# Designing a minibinder against a thioredoxin-like protein

The target was a thioredoxin-like fold domain-containing protein from Pseudomonadota, possibly one domain of a longer chain.

Target sequence: MMRFFLQRFLLVALLMASCAHASKINPALNFQFDGANAKEKNAVILILYTASYCHYCVRVKAEVFNHIADDPKYRNHIILREVIIDSENTLREFGGSIVDHPDFAKKRGVLIVPTLEIVNPNGHELAEPLVGAGISDFYGFYVEQRITDAVNQLNLEKNPS

Starting binder, 80 residues: DEEEEIKEIAEELKNTKNKEEFLKVLEEKGFQANQFANAHEINDKKFLEKWKKWLEKMIDKLTPTMKVLYYYVLRKLKNA

A model of the two together, with the target as the first chain:
């Protein structure tokens, strides 16, 4: 009896340790829920398209997006989600259908990773997408500019005049 | 002539039959195939025109891999 409980406890502990290496960026699960939350918070939705085989994706997640996820400056203004184009994960897209991450990325026209798309609660672009080209050109600065542009555009959509 | 070499590679990519062959050509030519997502699979003119516009805005800053993507998009648009 005690051997079975110890064995199961070790398996749970191993699973918890594996989760400790997870990215700070949550994978996309439900863009309808994210849209409702973004509307309530007056926030923009950042969609980062990545692949597990993409070296630039690993770099920009570590250097830029993990920090943005924790930054108090952005925490109440953004919802950050990852779409992993080579995963079997599924998501509910903005129109309510269930699709996998590869099919979602195809329907959004993503040719290259990493790509950052910033959208309103309904999934419509608020700023020009940021393609991973020019990583050596202060990628984080361009990400922050895109966020600022998107927030300003969202406010104009809510308060036209 | 680096530019012409990239254009020739983009033409070779346009002539591939499937995603596997497309990625193999990229690897054989020394490019980072791991940056390409759905380029071979996307033929929708709306998305290709959008990507063309974005790449042209950054034309002086494109990496060699992104230049290959640019000329590949142009080839797809020409024959679409």

The target site included the segment from A51 to Y56, a helix carrying P102 and K106, a loop from G109 to P114, and another around E128 and V131. All structures and binding effects here were model predictions, and experiments might show something different.

## Binder helices 3, 4 and 5

Step 1 made the changes L69Q and V73L in binder helix 5, and the variant ranked lower than the start. Neither sequence settled reliably on the target, so there were no trustworthy contacts to explain the difference.

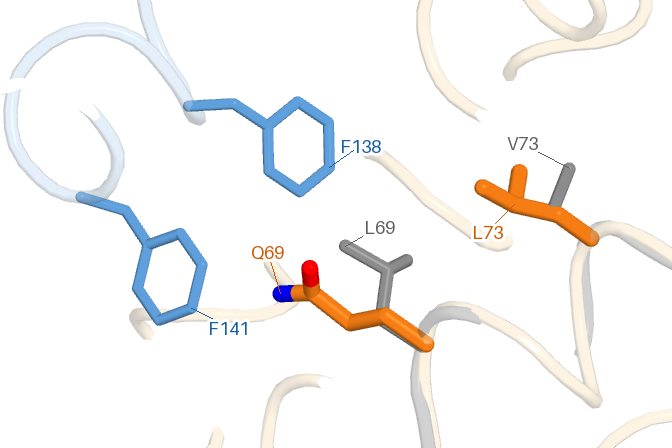
L69Q and V73L near target F138 and F141, with the old binder laid onto the new pose, old side chains gray, new ones orange and target residues blue. The close-ups each come from a single predicted structure, whose polar contacts are dashed; the text goes by what most predictions agree on, which may be fewer bonds.

Step 2 paired L48F in helix 4 with V73S, and it underperformed the start in silico. One side chain became aromatic and the other small and polar, but the binder's placement remained uncertain.

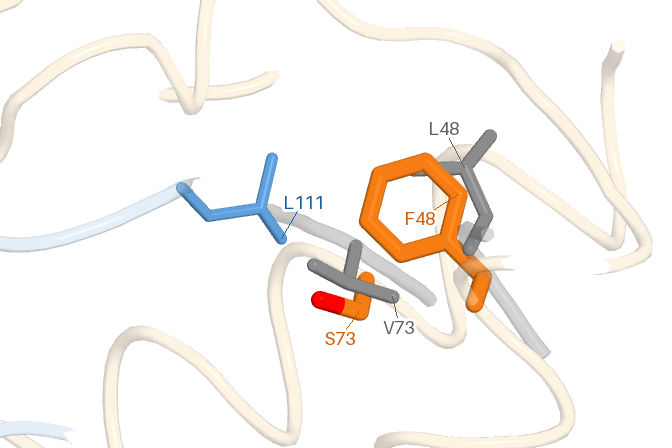
L48F and V73S, with target L111.

In step 3, E41D and L48D were predicted to diminish binding. Aspartate is generally poor in helices, which may have mattered, though again no dependable interface emerged. The start remained the best design so far.

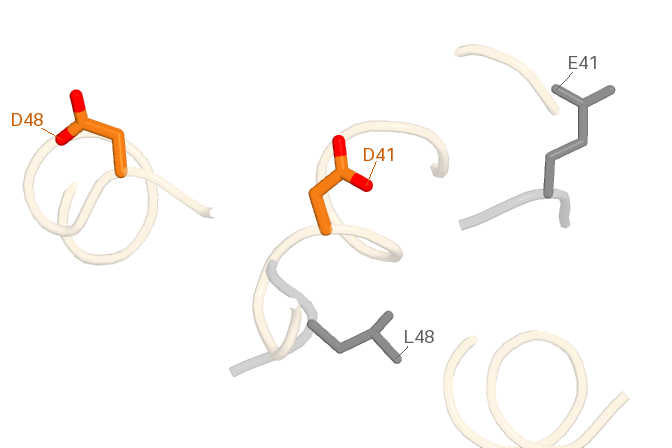
E41D and L48D, with the old binder laid onto the new pose and no target residue near enough to draw.

Step 4 introduced Q35R in helix 3 and F47I in helix 4, and predicted binding was far stronger. A defined interface appeared. Binder R35 lay against target Y56, I112, V113 and P114, paired its backbone with that of V113, and hydrogen-bonded to the main chain of V113 and G132. Binder I47 rested on target G109.

Arginine plausibly suited this spot because its long stem can cover nonpolar groups while its tip donates hydrogen bonds to carbonyls. The changes arrived together, however, so neither could take sole credit. Both were carried forward.

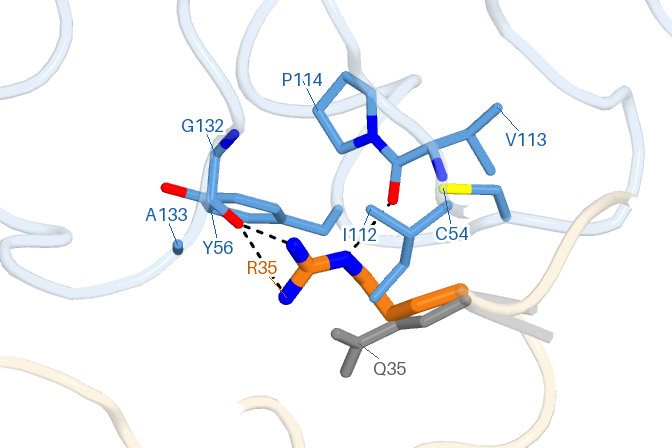
Q35R among target Y56, I112, V113, P114 and G132.

## Helix 3 and the target loop around V113

With A37E and N38E, step 5 ranked far lower than the best design so far. Binder A37 had packed on target I112, both residues had made backbone hydrogen bonds with L111, and N38 had also contacted K106 and the V110 backbone. The variant lost its defined pose, perhaps because adjacent carboxylates were hard to accommodate so close to the target's main chain.

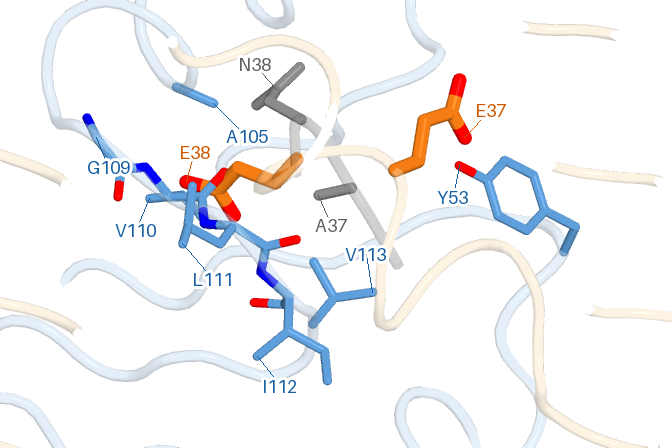
A37E and N38E near target V110, L111 and I112, with the variant laid onto the earlier pose.

Step 6 tried R35K with K61R, and predicted binding was much weaker. Binder K61, in a loop, had leaned on target I135, and R35 had gripped the region around V113. Now the binder could not be placed reliably. Lysine kept the charge at 35 but lacked arginine's flat, multi-donor tip, so charge alone may have been insufficient, although K61R could have contributed.

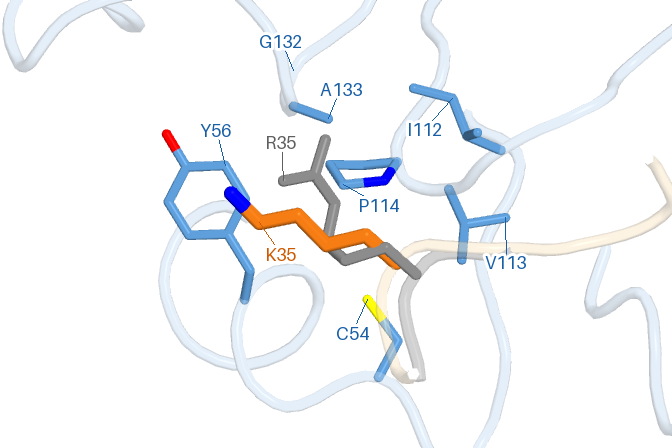
R35K beside target Y56, V113, P114 and G132.

Step 7 combined the reversion R35Q with V73A and underperformed badly in silico. The pose became uncertain again even though binder I47 was still present. Since V73 had only grazed target L111, losing the arginine's packing and hydrogen bonds was the likelier cause.

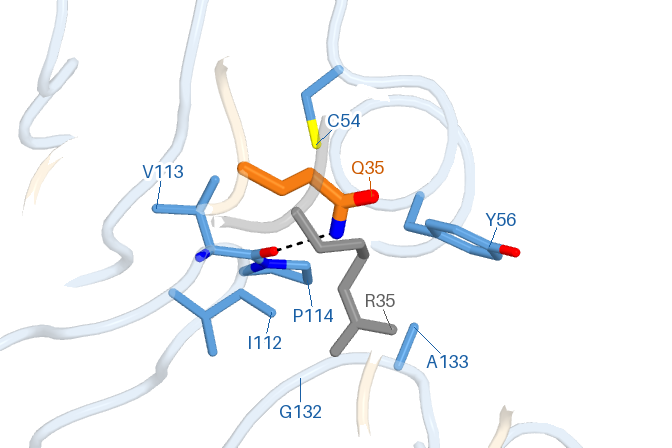
R35Q beside target Y56, I112, V113 and G132.

## Helix 4 and target E128

In step 8, W54R and K57R were predicted to boost binding. Binder W54 had packed on target E128, L130 and V131. Its replacement formed a salt bridge with E128 while lying against P129 and V131, and R57 kept the bridge to E128 that lysine had made. A positive side chain was probably a better partner for this carboxylate than an indole, though the changes were not separated.

Elsewhere, binder N38 lost its backbone pairing with target L111, and binder M66 came off target A133. This variant became the best design so far.

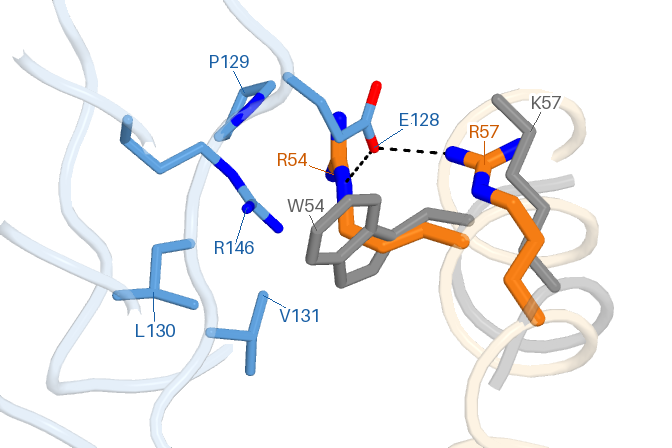
W54R and K57R with target E128, P129, L130 and V131.

## Binder residues facing target Y53 and K106

Step 9, E41P with L62F, ranked far lower. Binder E41 had only brushed target K106, and L62 had no consistent partner, yet the variant had no reliable pose. The old contacts explained little; proline may have distorted helix 3.

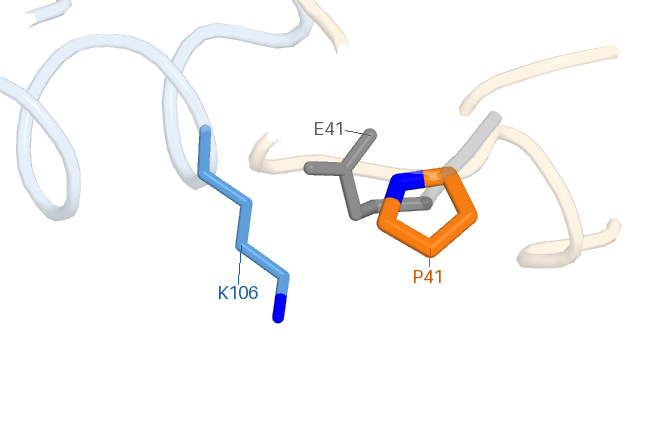
E41P next to target K106.

Predicted binding was weaker in step 10, after I42S and K46S. Binder I42 had filled a patch formed by target K106, G109 and L111, whereas serine scarcely reached L111. Position 46 made no lasting contact either way, pointing to lost hydrophobic packing at 42 as the probable cost.

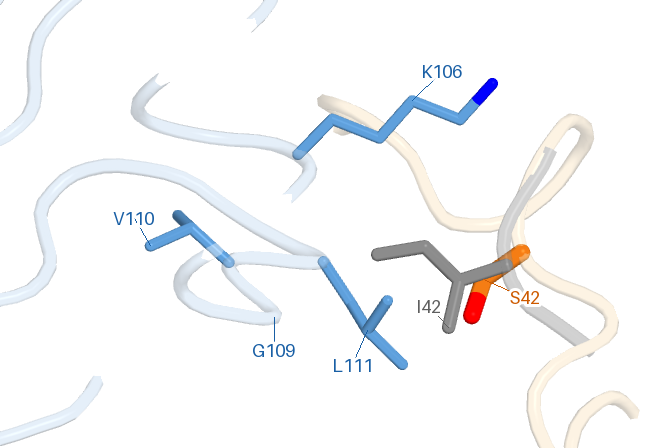
I42S facing target K106, G109 and L111.

The changes in step 11, N34G and N38E, were predicted to diminish binding sharply. Binder N34 had packed on target Y53 and hydrogen-bonded to its backbone, while N38 had touched K106 and bonded to the V110 main chain. No well-defined pose survived. Glycine may have loosened the helix, and glutamate lacks the side-chain hydrogen-bond donor that asparagine offers.

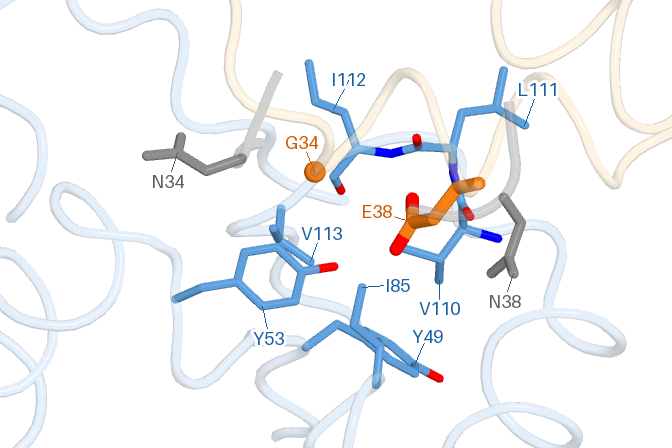
N34G and N38E near target Y53, V110 and L111, with the variant laid onto the earlier pose.

Step 12 brought A37S and I47R, and the variant fell far behind in silico. Binder position 37 lost its backbone bond to target L111 and its packing on I112, making only glancing contact with I85 and D86. R47 kept the contact with G109, added K107, and hydrogen-bonded to the backbone of K106 and K107; binder Q32 also met target H55. These gains evidently did not compensate, perhaps because helix 3 had shifted or because arginine sat poorly among lysines.

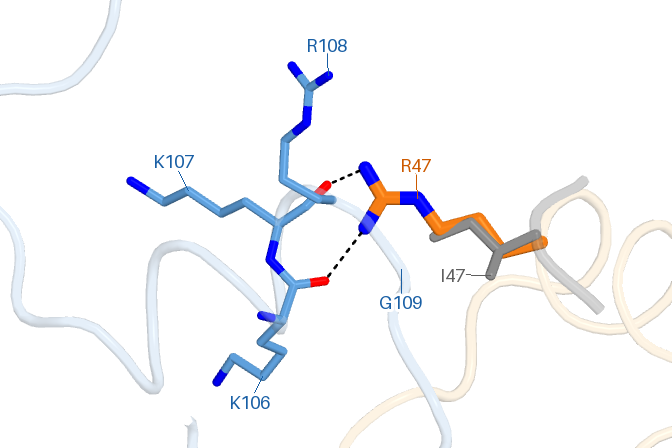
I47R beside target K106, K107 and G109.

## Position 35 and the contacts around target A133

R35F and M58I, in step 13, ranked much lower. Binder F35 kept the backbone pairing with target V113 and touched A133, but lost arginine's additional hydrogen bond to V113 and its packing on Y56 and I112. I58 gave up methionine's contact with A133, while binder M66 picked up target G132. A hydrophobic ring apparently could not stand in for arginine, though the loss at 58 may also have counted.

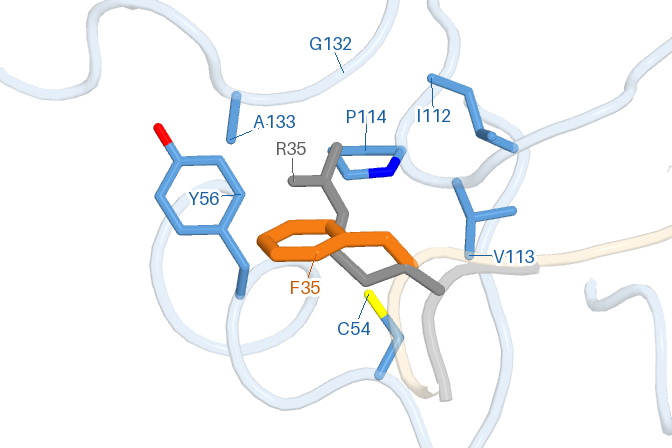
R35F among target Y56, I112, V113 and A133.

Step 14 tested R35E with M66Q, and predicted binding was far weaker. Binder E35 retained the Y56 contact and backbone pairing with target V113, but lost I112 and the additional hydrogen bond, which a carboxylate cannot donate. Q66 merely skimmed target I112, V131 and G132, where methionine had packed on the first two. Binder I42 also left target K106, although Q32 gained H55. Both changes plausibly hurt.

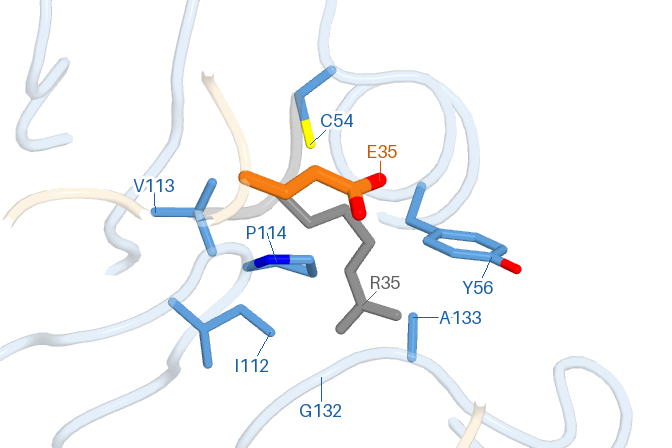
R35E with target Y56, I112 and V113.

## Helix 3 and binder positions 57 and 61

In step 15, F36H and K61Y underperformed by a wide margin in silico. Binder F36 had lightly touched target Y53, L111 and I112, and K61 had hydrogen-bonded to target Y142. The variant's placement was uncertain. Histidine may have been too polar for those surroundings, but the contacts could not settle which change mattered.

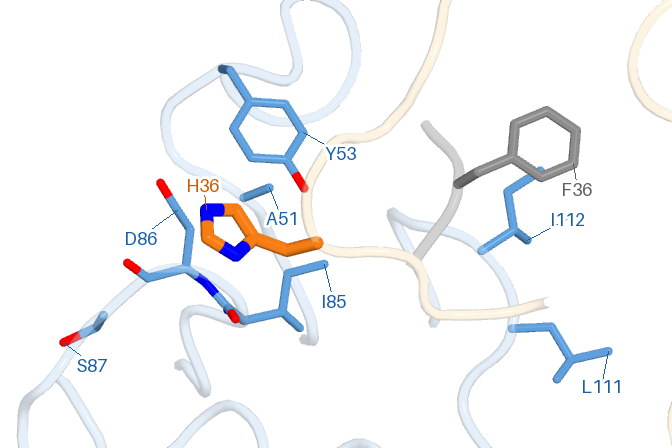
F36H near target Y53, L111 and I112, with the variant laid onto the earlier pose.

Step 16 joined N38E to R57H and ranked far lower. Binder E38 still packed on target K106 but lost its hydrogen bonds to the V110 backbone. H57 lost the salt bridge to target E128, while binder N34 gained contact with target C54. Every variant carrying N38E had fared badly, suggesting that it was a liability, although it never appeared alone.

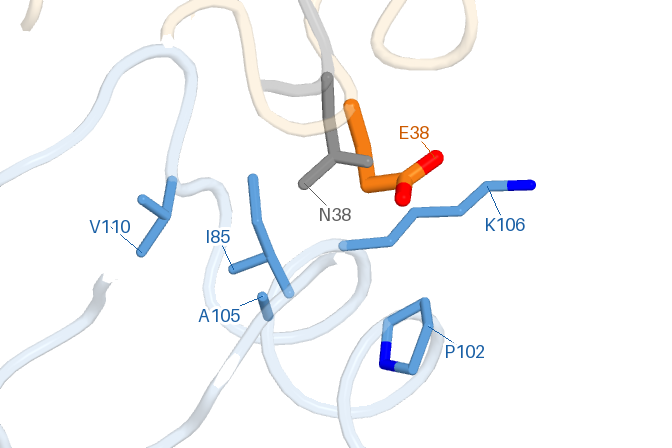
N38E with target P102, K106 and V110.

After R57E and K61F in step 17, predicted binding was essentially unchanged. Binder position 57 again lost its bridge to target E128, and F61 traded the hydrogen bond with Y142 for a faint contact with I135. Unless the changes offset each other, neither interaction was essential, which made N38E the likelier culprit in step 16. The step 8 design was retained.

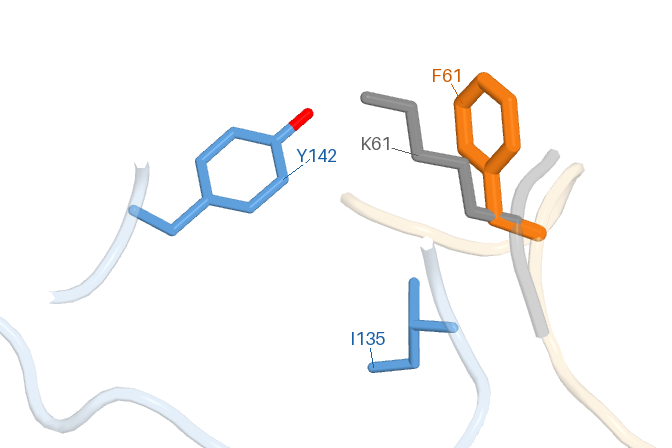
K61F near target I135 and Y142.

Step 18 made F36Y and K61D, which were predicted to boost binding. Binder Y36 packed on target I112, which phenylalanine had only brushed. D61 gave up the bond to target Y142 and just reached G134. Binder N38 exchanged a hydrogen bond to the target V110 backbone for one to P102, and R35 lost its packing on target Y56 and I112. Firmer aromatic packing may have helped, but the changes were not isolated. Both were kept.

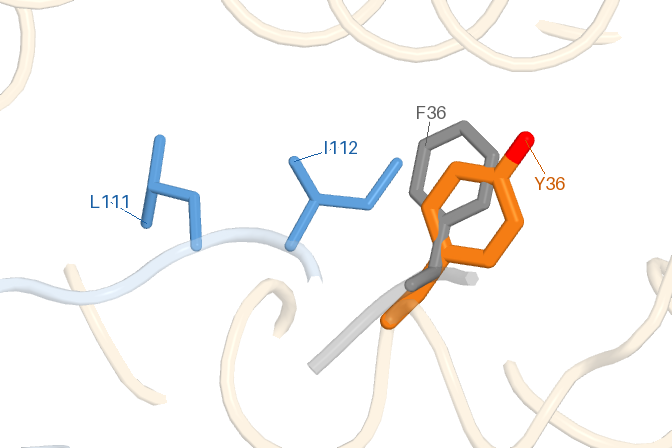
F36Y against target L111 and I112.

## The whole interface

The step 18 design was the best overall, ranking far higher than the start and having a confidently predicted interface. It carried Q35R, F36Y, F47I, W54R, K57R and K61D.

Final binder: DEEEEIKEIAEELKNTKNKEEFLKVLEEKGFQANRYANAHEINDKKILEKWKKRLERMIDDLTPTMKVLYYYVLRKLKNA

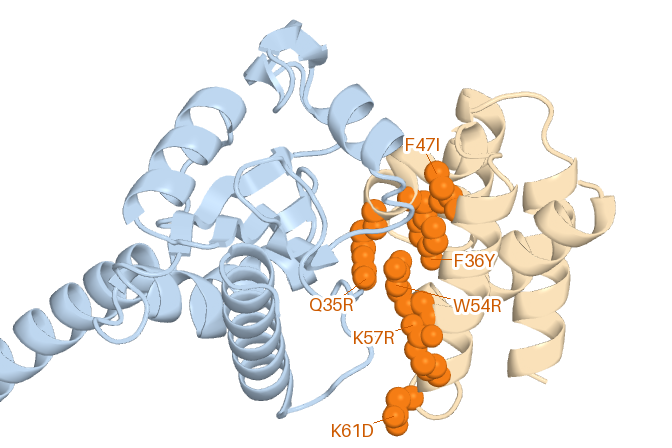
The final complex, with the target pale blue, the binder pale orange and side chains that differ from the start as orange spheres.

The predictions favored a binder that read the target's exposed backbone. Arginine at binder position 35, hydrogen-bonded to target V113 and packed on it and C54, was the clearest preference. Neutral amides at 32, 34 and 38 bonded to the main chain of target Y53, S52 and P102, respectively.

Around these, the models favored nonpolar cover for the target's G109–I112 loop, V131 and I85. That meant aromatics at binder positions 36 and 51, isoleucines at 42 and 47, methionine at 66, leucine at 69 and a small alanine at 37, although W51 was never varied. At the edges, binder R54 paired with target E128 and binder E41 with target K106, while the charge at 57 seemed dispensable.

The predictions argued against replacing binder R35, even with lysine, and against glutamate at 38, glycine or proline in helix 3, and polar replacements at 37, 42, 47 or 66. Because every step changed a pair of residues, these preferences remained inferences.